# Reshaping a minibinder against a SnoaL-like protein

The target was a bacterial SnoaL-like domain-containing protein, possibly a single domain of it. Its binding site lay mostly on β-strands and mixed hydrophobic, polar and charged side chains.

Target sequence: MVHITGSKDCGNSPKNLFAQDVAIALETGEIPTGMLSDDVVWHGRATGLIEGIAAVRQTMAKRPAVQSLVIDHAISHGKAAMANGIATLTDGTIRRFSHVFDFTSAKGNCVATITSYFVNRRREE

Starting 70-residue minibinder: DAERLAEVILEAIDFVLPFFERFANDDADDGGSTAKDRAEKKKFMKKFLKFFLKMLLEEVEEEMRRMRRA

Structure prediction before any mutation:
């Protein structure tokens, strides 16, 4: 079971909370139906350009296991949102990540595009 | 050494550029745009830049540590 600590800055904002949920889904690989559009476009640092929900799910199935996840911030403005934080992988690797999203509409309930960046720090060399 | 650090920086820039272009094109017009709306957009961008720069610095530091171990 992944231990997850959510962001304190989401408050009562449904869009900010949704941005947090998207980051959690991307880091855990468990993506709820409807969260990403069928034609979502994802540009990941390690994966390159990935198009379509099926390709995203297939890529996510190969992710390294995450032991814990801390969401530092999840914020939004208009169609744009971001969420960042720190993941600890089961092998002890510390991954600082940032995900930037565009929603399909300003309502902020479905993701059209994702750009992801991360930095890995090994516990040993 | 310098080439590897440049690659790290360029990759980080590639991450942030589309976001800046979106904000430059998100011209919530003056009909619905106010000084308050522009201030909130600036605040959001500043938060984003702060997080981005923190991640960039961490990657640069990690790359420097890798170089020293050689």

Two binder helices met the site. The first touched target R45, V100, D102 and Y117, while the second ran from target H77 past M82 to R96 and R121. All structures and binding effects were computed with a model, not measured.

Each variant was built on the working design, the best so far, and its substitutions were carried forward only if predicted binding improved.

## The central strands

The first variant combined N25R and M55Q. N25 had no steady target contact, while M55 lay against target R96, F97, S98 and Y117. Following these substitutions, the complex showed improved predicted binding, and this became the working design. The binder shifted, and Q55 hydrogen-bonded to target S98 and the backbone of G85 and F97. Its amide plausibly satisfied polar groups that methionine could only cover, though N25R may have contributed.

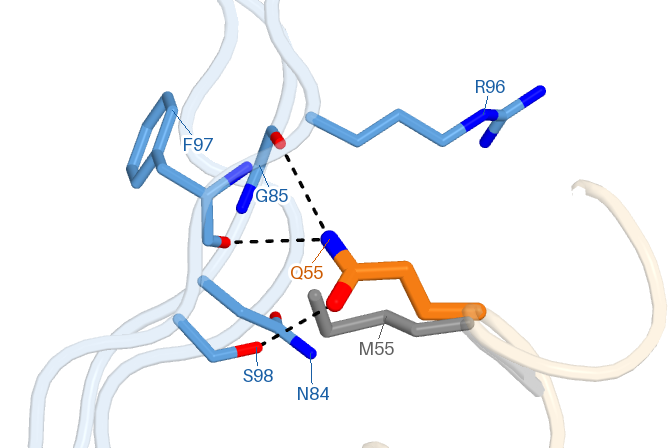
M55Q near target G85, F97 and S98, with the old binder laid onto the new pose (old side chain gray, new orange, target blue). In every panel, a dashed line is a polar contact in that particular model; a bond that most other predictions lack is treated as absent in the text.

Next came A12G and K47E. A12 rested on target Y117, and K47 grazed target I75. With both changes, the modelled complex held as before. Each new residue made only marginal contact, suggesting that neither original side chain was essential.

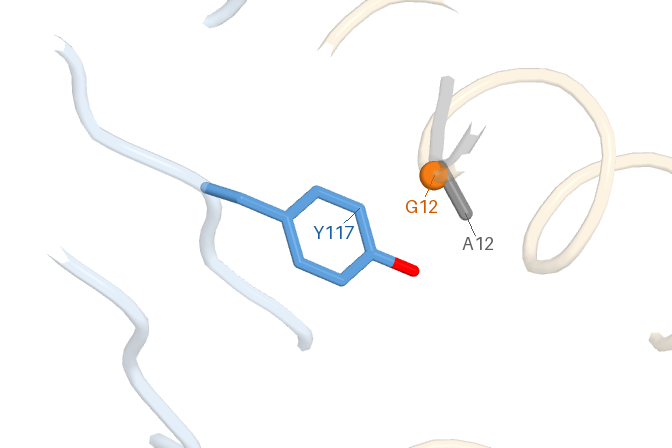
A12G beside target Y117.

D37Y replaced a residue that brushed target H77, while Q55M removed the hydrogen-bonding amide. Carrying both, the binder was predicted to bind worse than the working design. Y37 leaned on H77 and M55 covered the central strands, but the binder shifted and lost hydrogen bonds to target Y117 and N120. This again pointed toward glutamine at 55, without isolating it.

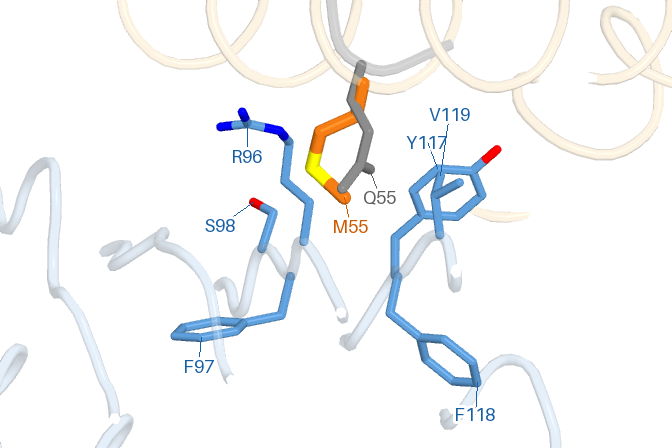
Q55M near target R96, F97, S98 and Y117, with the old binder laid onto the new pose.

F15L and E58Y changed a ring spanning target S98, V100 and T115 through Y117, and a glutamate paired with target R96. The takeaway was that predicted binding held steady. In a shifted pose, L15 reached only T115 and Y117, while Y58 hydrogen-bonded to R96 and touched target V119. Gains may have offset losses.

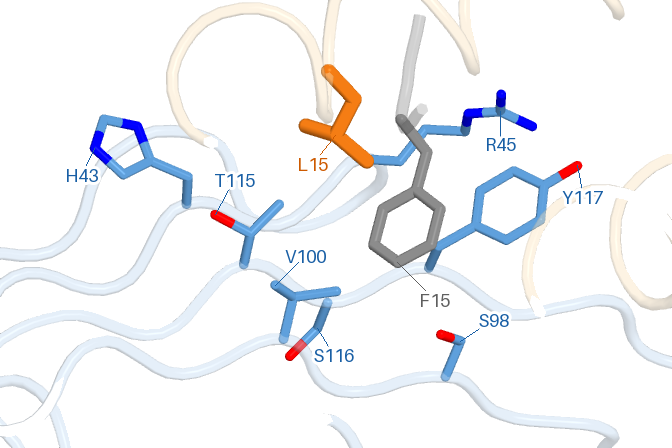
F15L among target S98, V100, T115 and Y117.

## Around target H73 to A81

F44L was paired with L56M. F44 covered target I75, S76, H77, A80 and A81, whereas L56 scarcely reached target Y117. Following the pair, predicted binding was impaired. The binder could not be placed reliably, so any explanation is tentative, but leucine may have been too small for that broad patch.

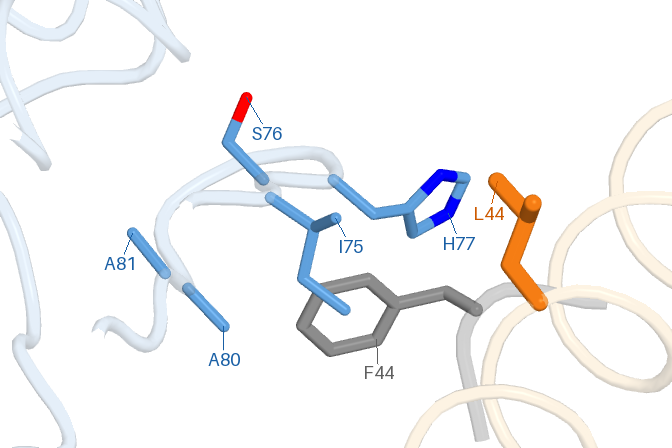
F44L near target I75, H77 and A80, with the variant laid onto the earlier design's pose.

F23V, F51N and E62Q came together. F23 touched target A80, F51 contacted target D9, H73, I75 and N84, and E62 formed a salt bridge with target R121. Owing to these substitutions, the modelled complex weakened. V23 hardly reached A80, N51 kept only H73, with a hydrogen bond, and Q62 lay against R121 without charge pairing. Reduced hydrophobic packing was a plausible cause.

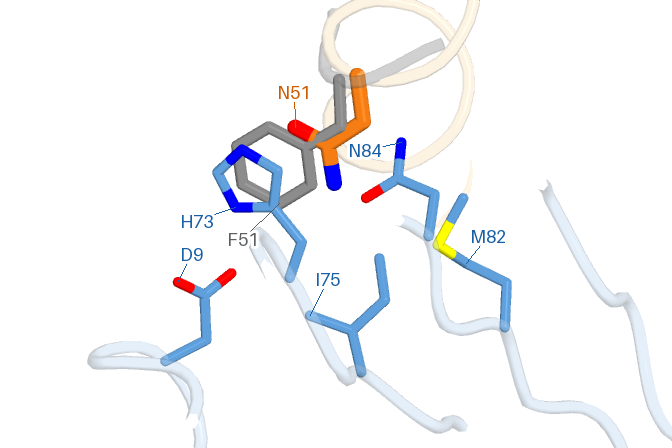
F51N near target H73, I75 and N84.

F44Y added a hydroxyl to the ring over target I75 and A80, while F52I replaced a ring lying on target S98 and Y117. Carrying these, the binder was expected to bind worse than the working design. No dependable pose emerged, so contacts could not show which change was responsible.

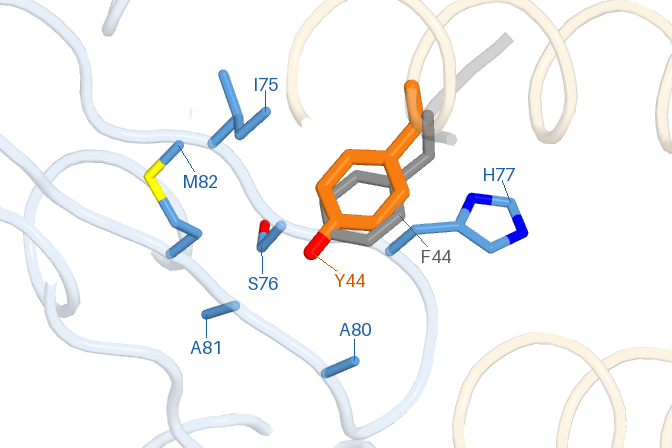
F44Y beside target I75, H77, A80 and A81.

F19Y and K41Q altered residues resting on target V100 and H77, respectively. The computed takeaway was no real change in binding. Both contacts survived, suggesting room for a hydroxyl at 19 and little need for charge at 41.

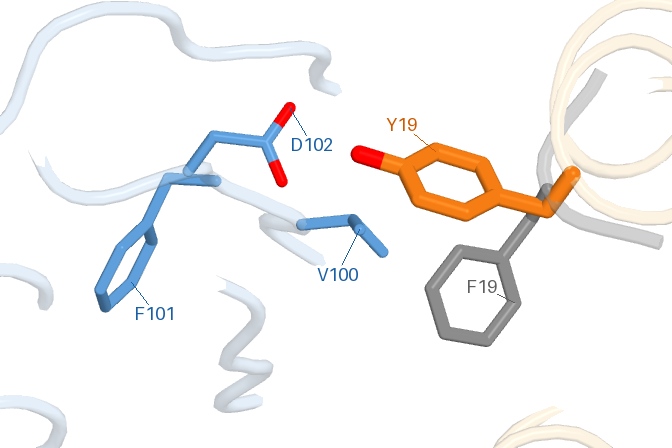
F19Y near target V100, F101 and D102.

K41R, F51Q and E58R changed the binder's contacts with target H77, the H73/I75 patch and R96, respectively. Following this trio, the complex showed impaired predicted binding. Its pose was uncertain, but glutamine may have suited the patch poorly, and R58 may have repelled R96.

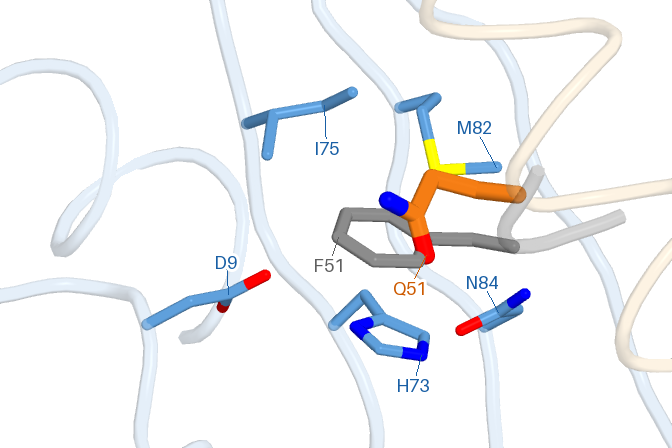
F51Q near target H73, I75 and M82.

## Target Y117 and R45

Another variant joined V8Q, A12D and E40P. V8 touched target V119 and made a backbone hydrogen bond to target Y117, A12 sat against that tyrosine, and E40 skimmed target H77. Owing to the three changes, the modelled complex weakened greatly, leaving no trustworthy pose. Polar groups at close-packed positions and a helix-breaking proline could each have been costly.

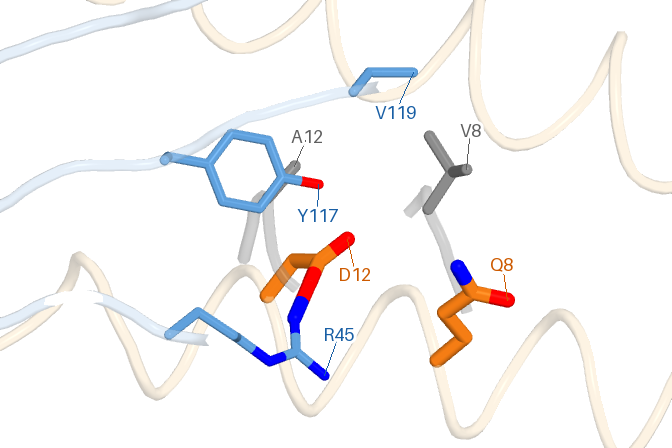
A12D and V8Q near target R45, Y117 and V119.

V8I, E11D and E62K followed. V8 lay by target Y117 and V119, while E11 and E62 formed salt bridges with target R45 and R121, respectively. Carrying all three, the binder was predicted to bind better than the working design and replaced it. I8 and D11 kept their predecessors' contacts, K62 sat near the like-charged target R96 and R121, and binder F51 reached target M82. The contacts did not clearly explain the gain, though isoleucine's extra bulk may have helped.

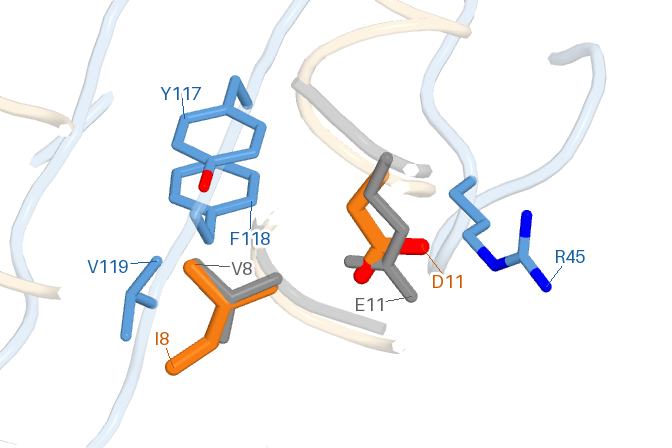
E11D and V8I beside target R45, Y117 and V119.

F15S and F44I removed the rings over the target's S98/Y117 and I75/A80 patches. The takeaway here was that predicted binding deteriorated sharply. No reliable pose was found, and giving up two broad packing surfaces at once was the likely reason.

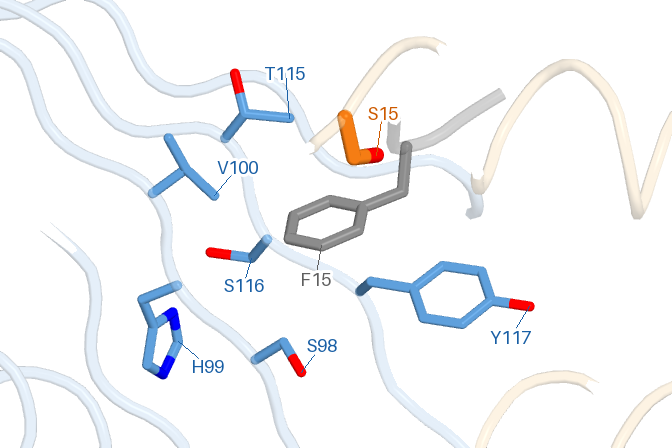
F15S among target S98, V100 and Y117.

F15Y and E58D modified the ring over target S98 and the salt bridge to target R96. Following these substitutions, the complex showed unchanged predicted binding. Y15 hydrogen-bonded to S98 and the target backbone at S98 and H99, and D58 kept the bridge. Binder Q55 lost its own bond to S98, perhaps cancelling any benefit.

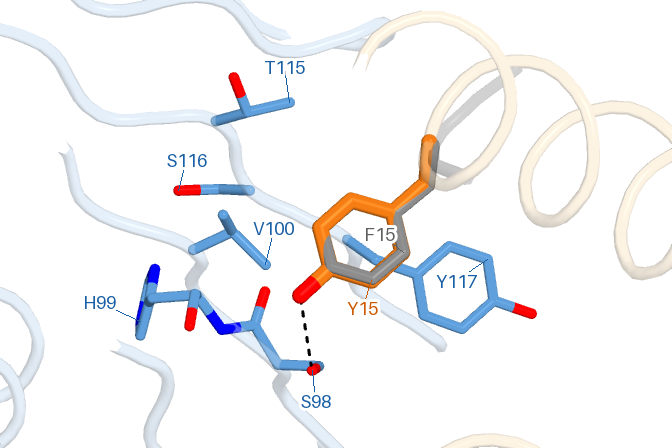
F15Y beside target S98, H99 and Y117.

D11T, E40L and K41H changed an aspartate paired with target R45 and two residues by target H77, which E40 only grazed. Owing to this set, the modelled complex weakened. L40 and H41 made much the same contacts as before, but T11 offered R45 a hydrogen bond in place of a salt bridge. That arginine probably preferred a negative partner.

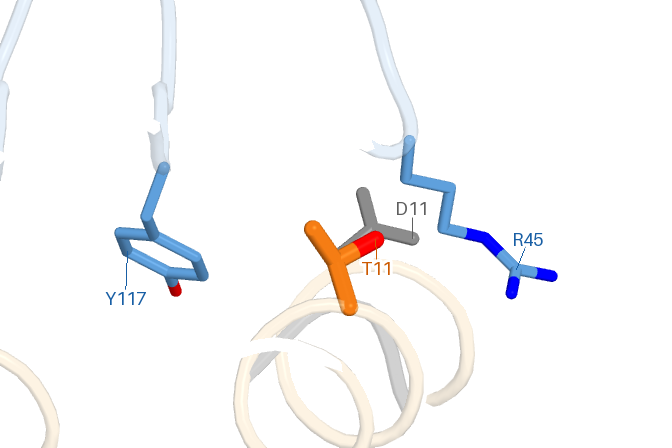
D11T beside target R45 and Y117.

## Target I75, H77 and M82

F51V shrank a side chain lying on target H73, I75 and M82, and E58S removed a partner of target R96. Carrying both, the binder was predicted to bind like the working design. V51 retained H73 and M82, S58 had no steady contact, and binder K47 paired with target D9. Apparently neither the ring at 51 nor the bridge at 58 was indispensable.

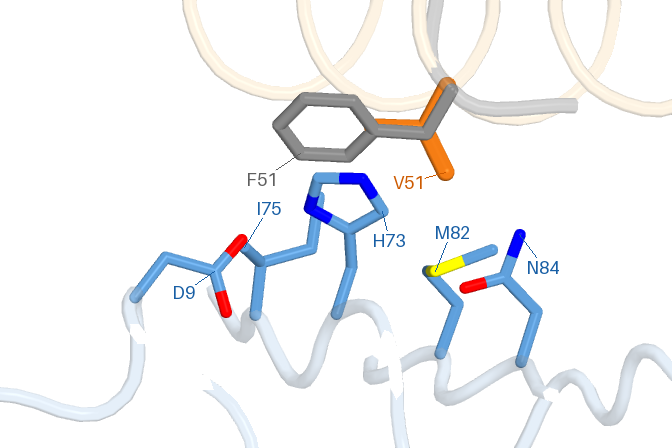
F51V near target H73, I75 and M82.

K41R and F51I revisited the lysine on target H77 and the ring on target H73, I75 and M82. The takeaway was that predicted binding improved, and both were kept. R41 and I51 touched the same residues as before, while binder R4 gained a salt bridge to target E125. Isoleucine may have fitted the patch more neatly, preserving the I75 contact that valine lacked, but its effect was not isolated.

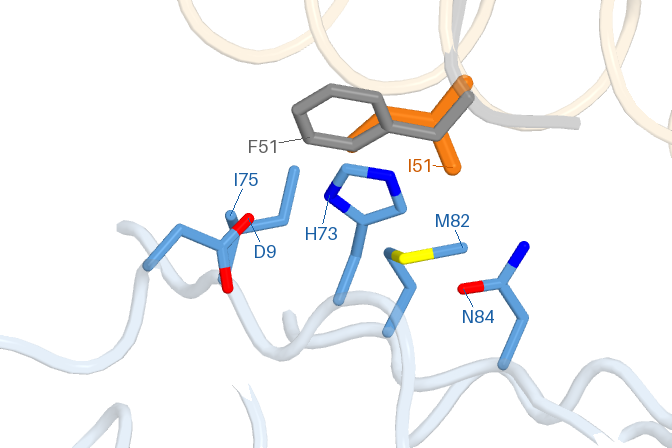
F51I near target H73, I75 and M82.

E40M and F44Y changed a glancing contact with target H77 and the ring covering target I75 to H77, A80 and A81. Following these changes, computed binding stayed about the same. M40 remained peripheral, and Y44 kept all but A81. Tyrosine was thus tolerated here, hinting that F52I had caused the earlier loss when paired with F44Y.

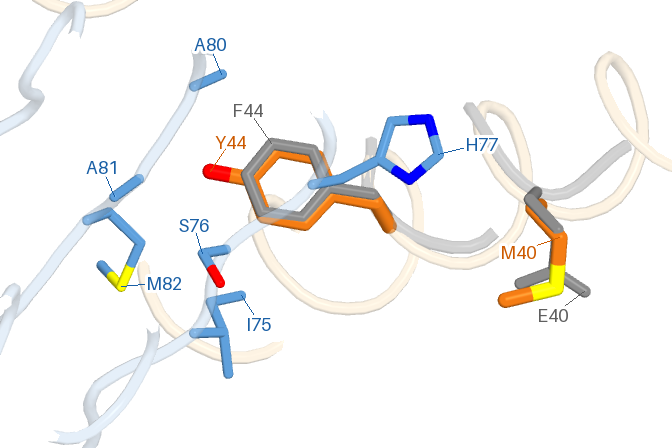
F44Y and E40M near target I75, H77 and A80.

## Target K79, A80 and D102

A12G, R22L and F23M were tried together. A12 touched target Y117, R22 formed a salt bridge with target D102, and F23 now only brushed target A80. Owing to this combination, the modelled complex strengthened, giving a new working design. L22 lay against A80 and D102, G12 and M23 made little contact, and binder P18 met target T115. Since A12G had earlier been part of a neutral pair, the changes near A80 seemed the likelier source.

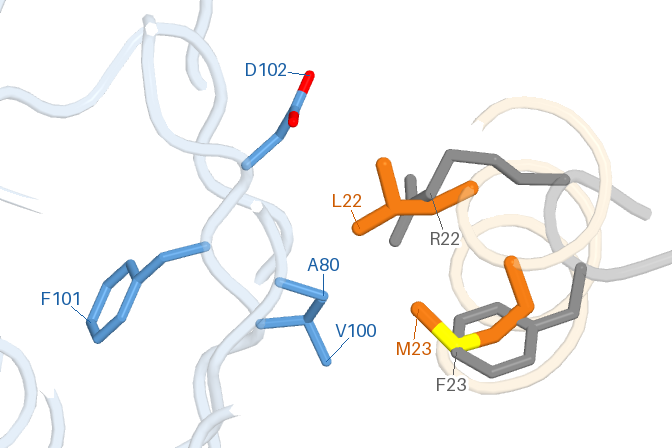
R22L and F23M near target A80, V100 and D102.

F15Y returned alongside D26H. F15 covered target S98 to V100 and T115 to Y117, while D26 hardly reached target H77 and K79. Carrying the pair, the binder was predicted to bind better than the working design, and both were retained. H26 settled on target K79 and A80 and hydrogen-bonded to D102. Y15 bonded to target S98 and the H99 backbone, while binder Q55 again lost its S98 bond. As F15Y had been neutral with E58D, histidine may have made the difference, although the background had also changed.

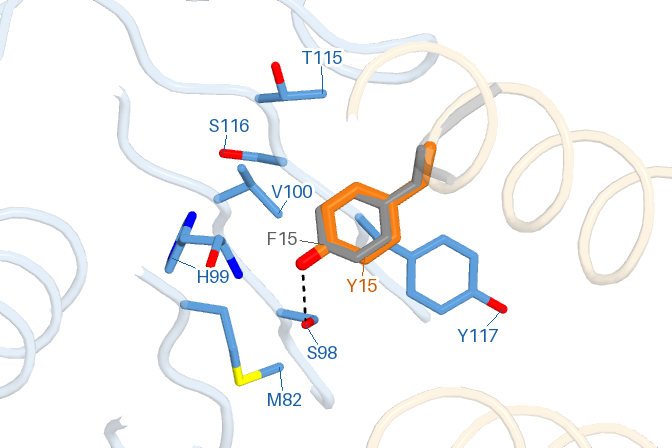
F15Y among target S98, H99, V100 and Y117.

## What the target wanted

That last variant was the best overall, with far better predicted binding than the start and a confidently modelled interface.

Final sequence: DAERLAEIILDGIDYVLPFFELMARHDADDGGSTAKDRAERKKFMKKFLKIFLKQLLEEVEKEMRRMRRA

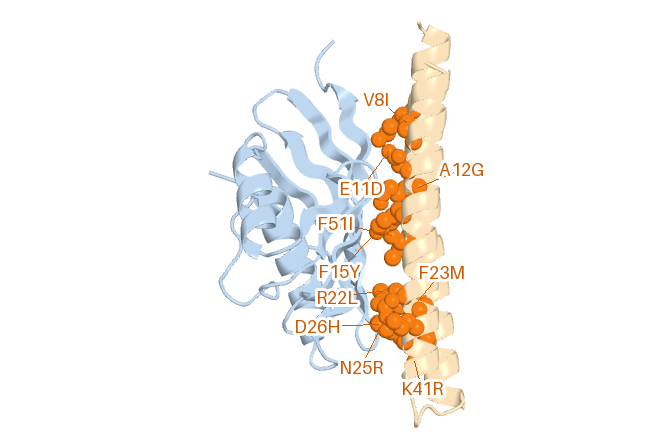
The final complex, with the target pale blue, the binder pale orange and side chains that differ from the start as orange spheres.

The predictions favored aromatic rings at binder positions 15 and 44, spread over the target's S98/Y117 and I75/A80 patches. Hydrophobic support came from binder I8, F19, F48 and F52, with isoleucine at 51 against target I75 and M82. Preferred polar groups had specific partners: glutamine at 55 for the target's strand backbone, an acid at 11 for target R45, and histidine at 26, near leucine at 22, for target D102. Binder positions 40 and 58 appeared more forgiving.

The predictions disfavored combinations that removed both main rings, made position 51 polar, neutralized position 11, or put polar residues at 8 and 12 alongside a helical proline. Because substitutions always came in groups, each single-position preference remains an inference.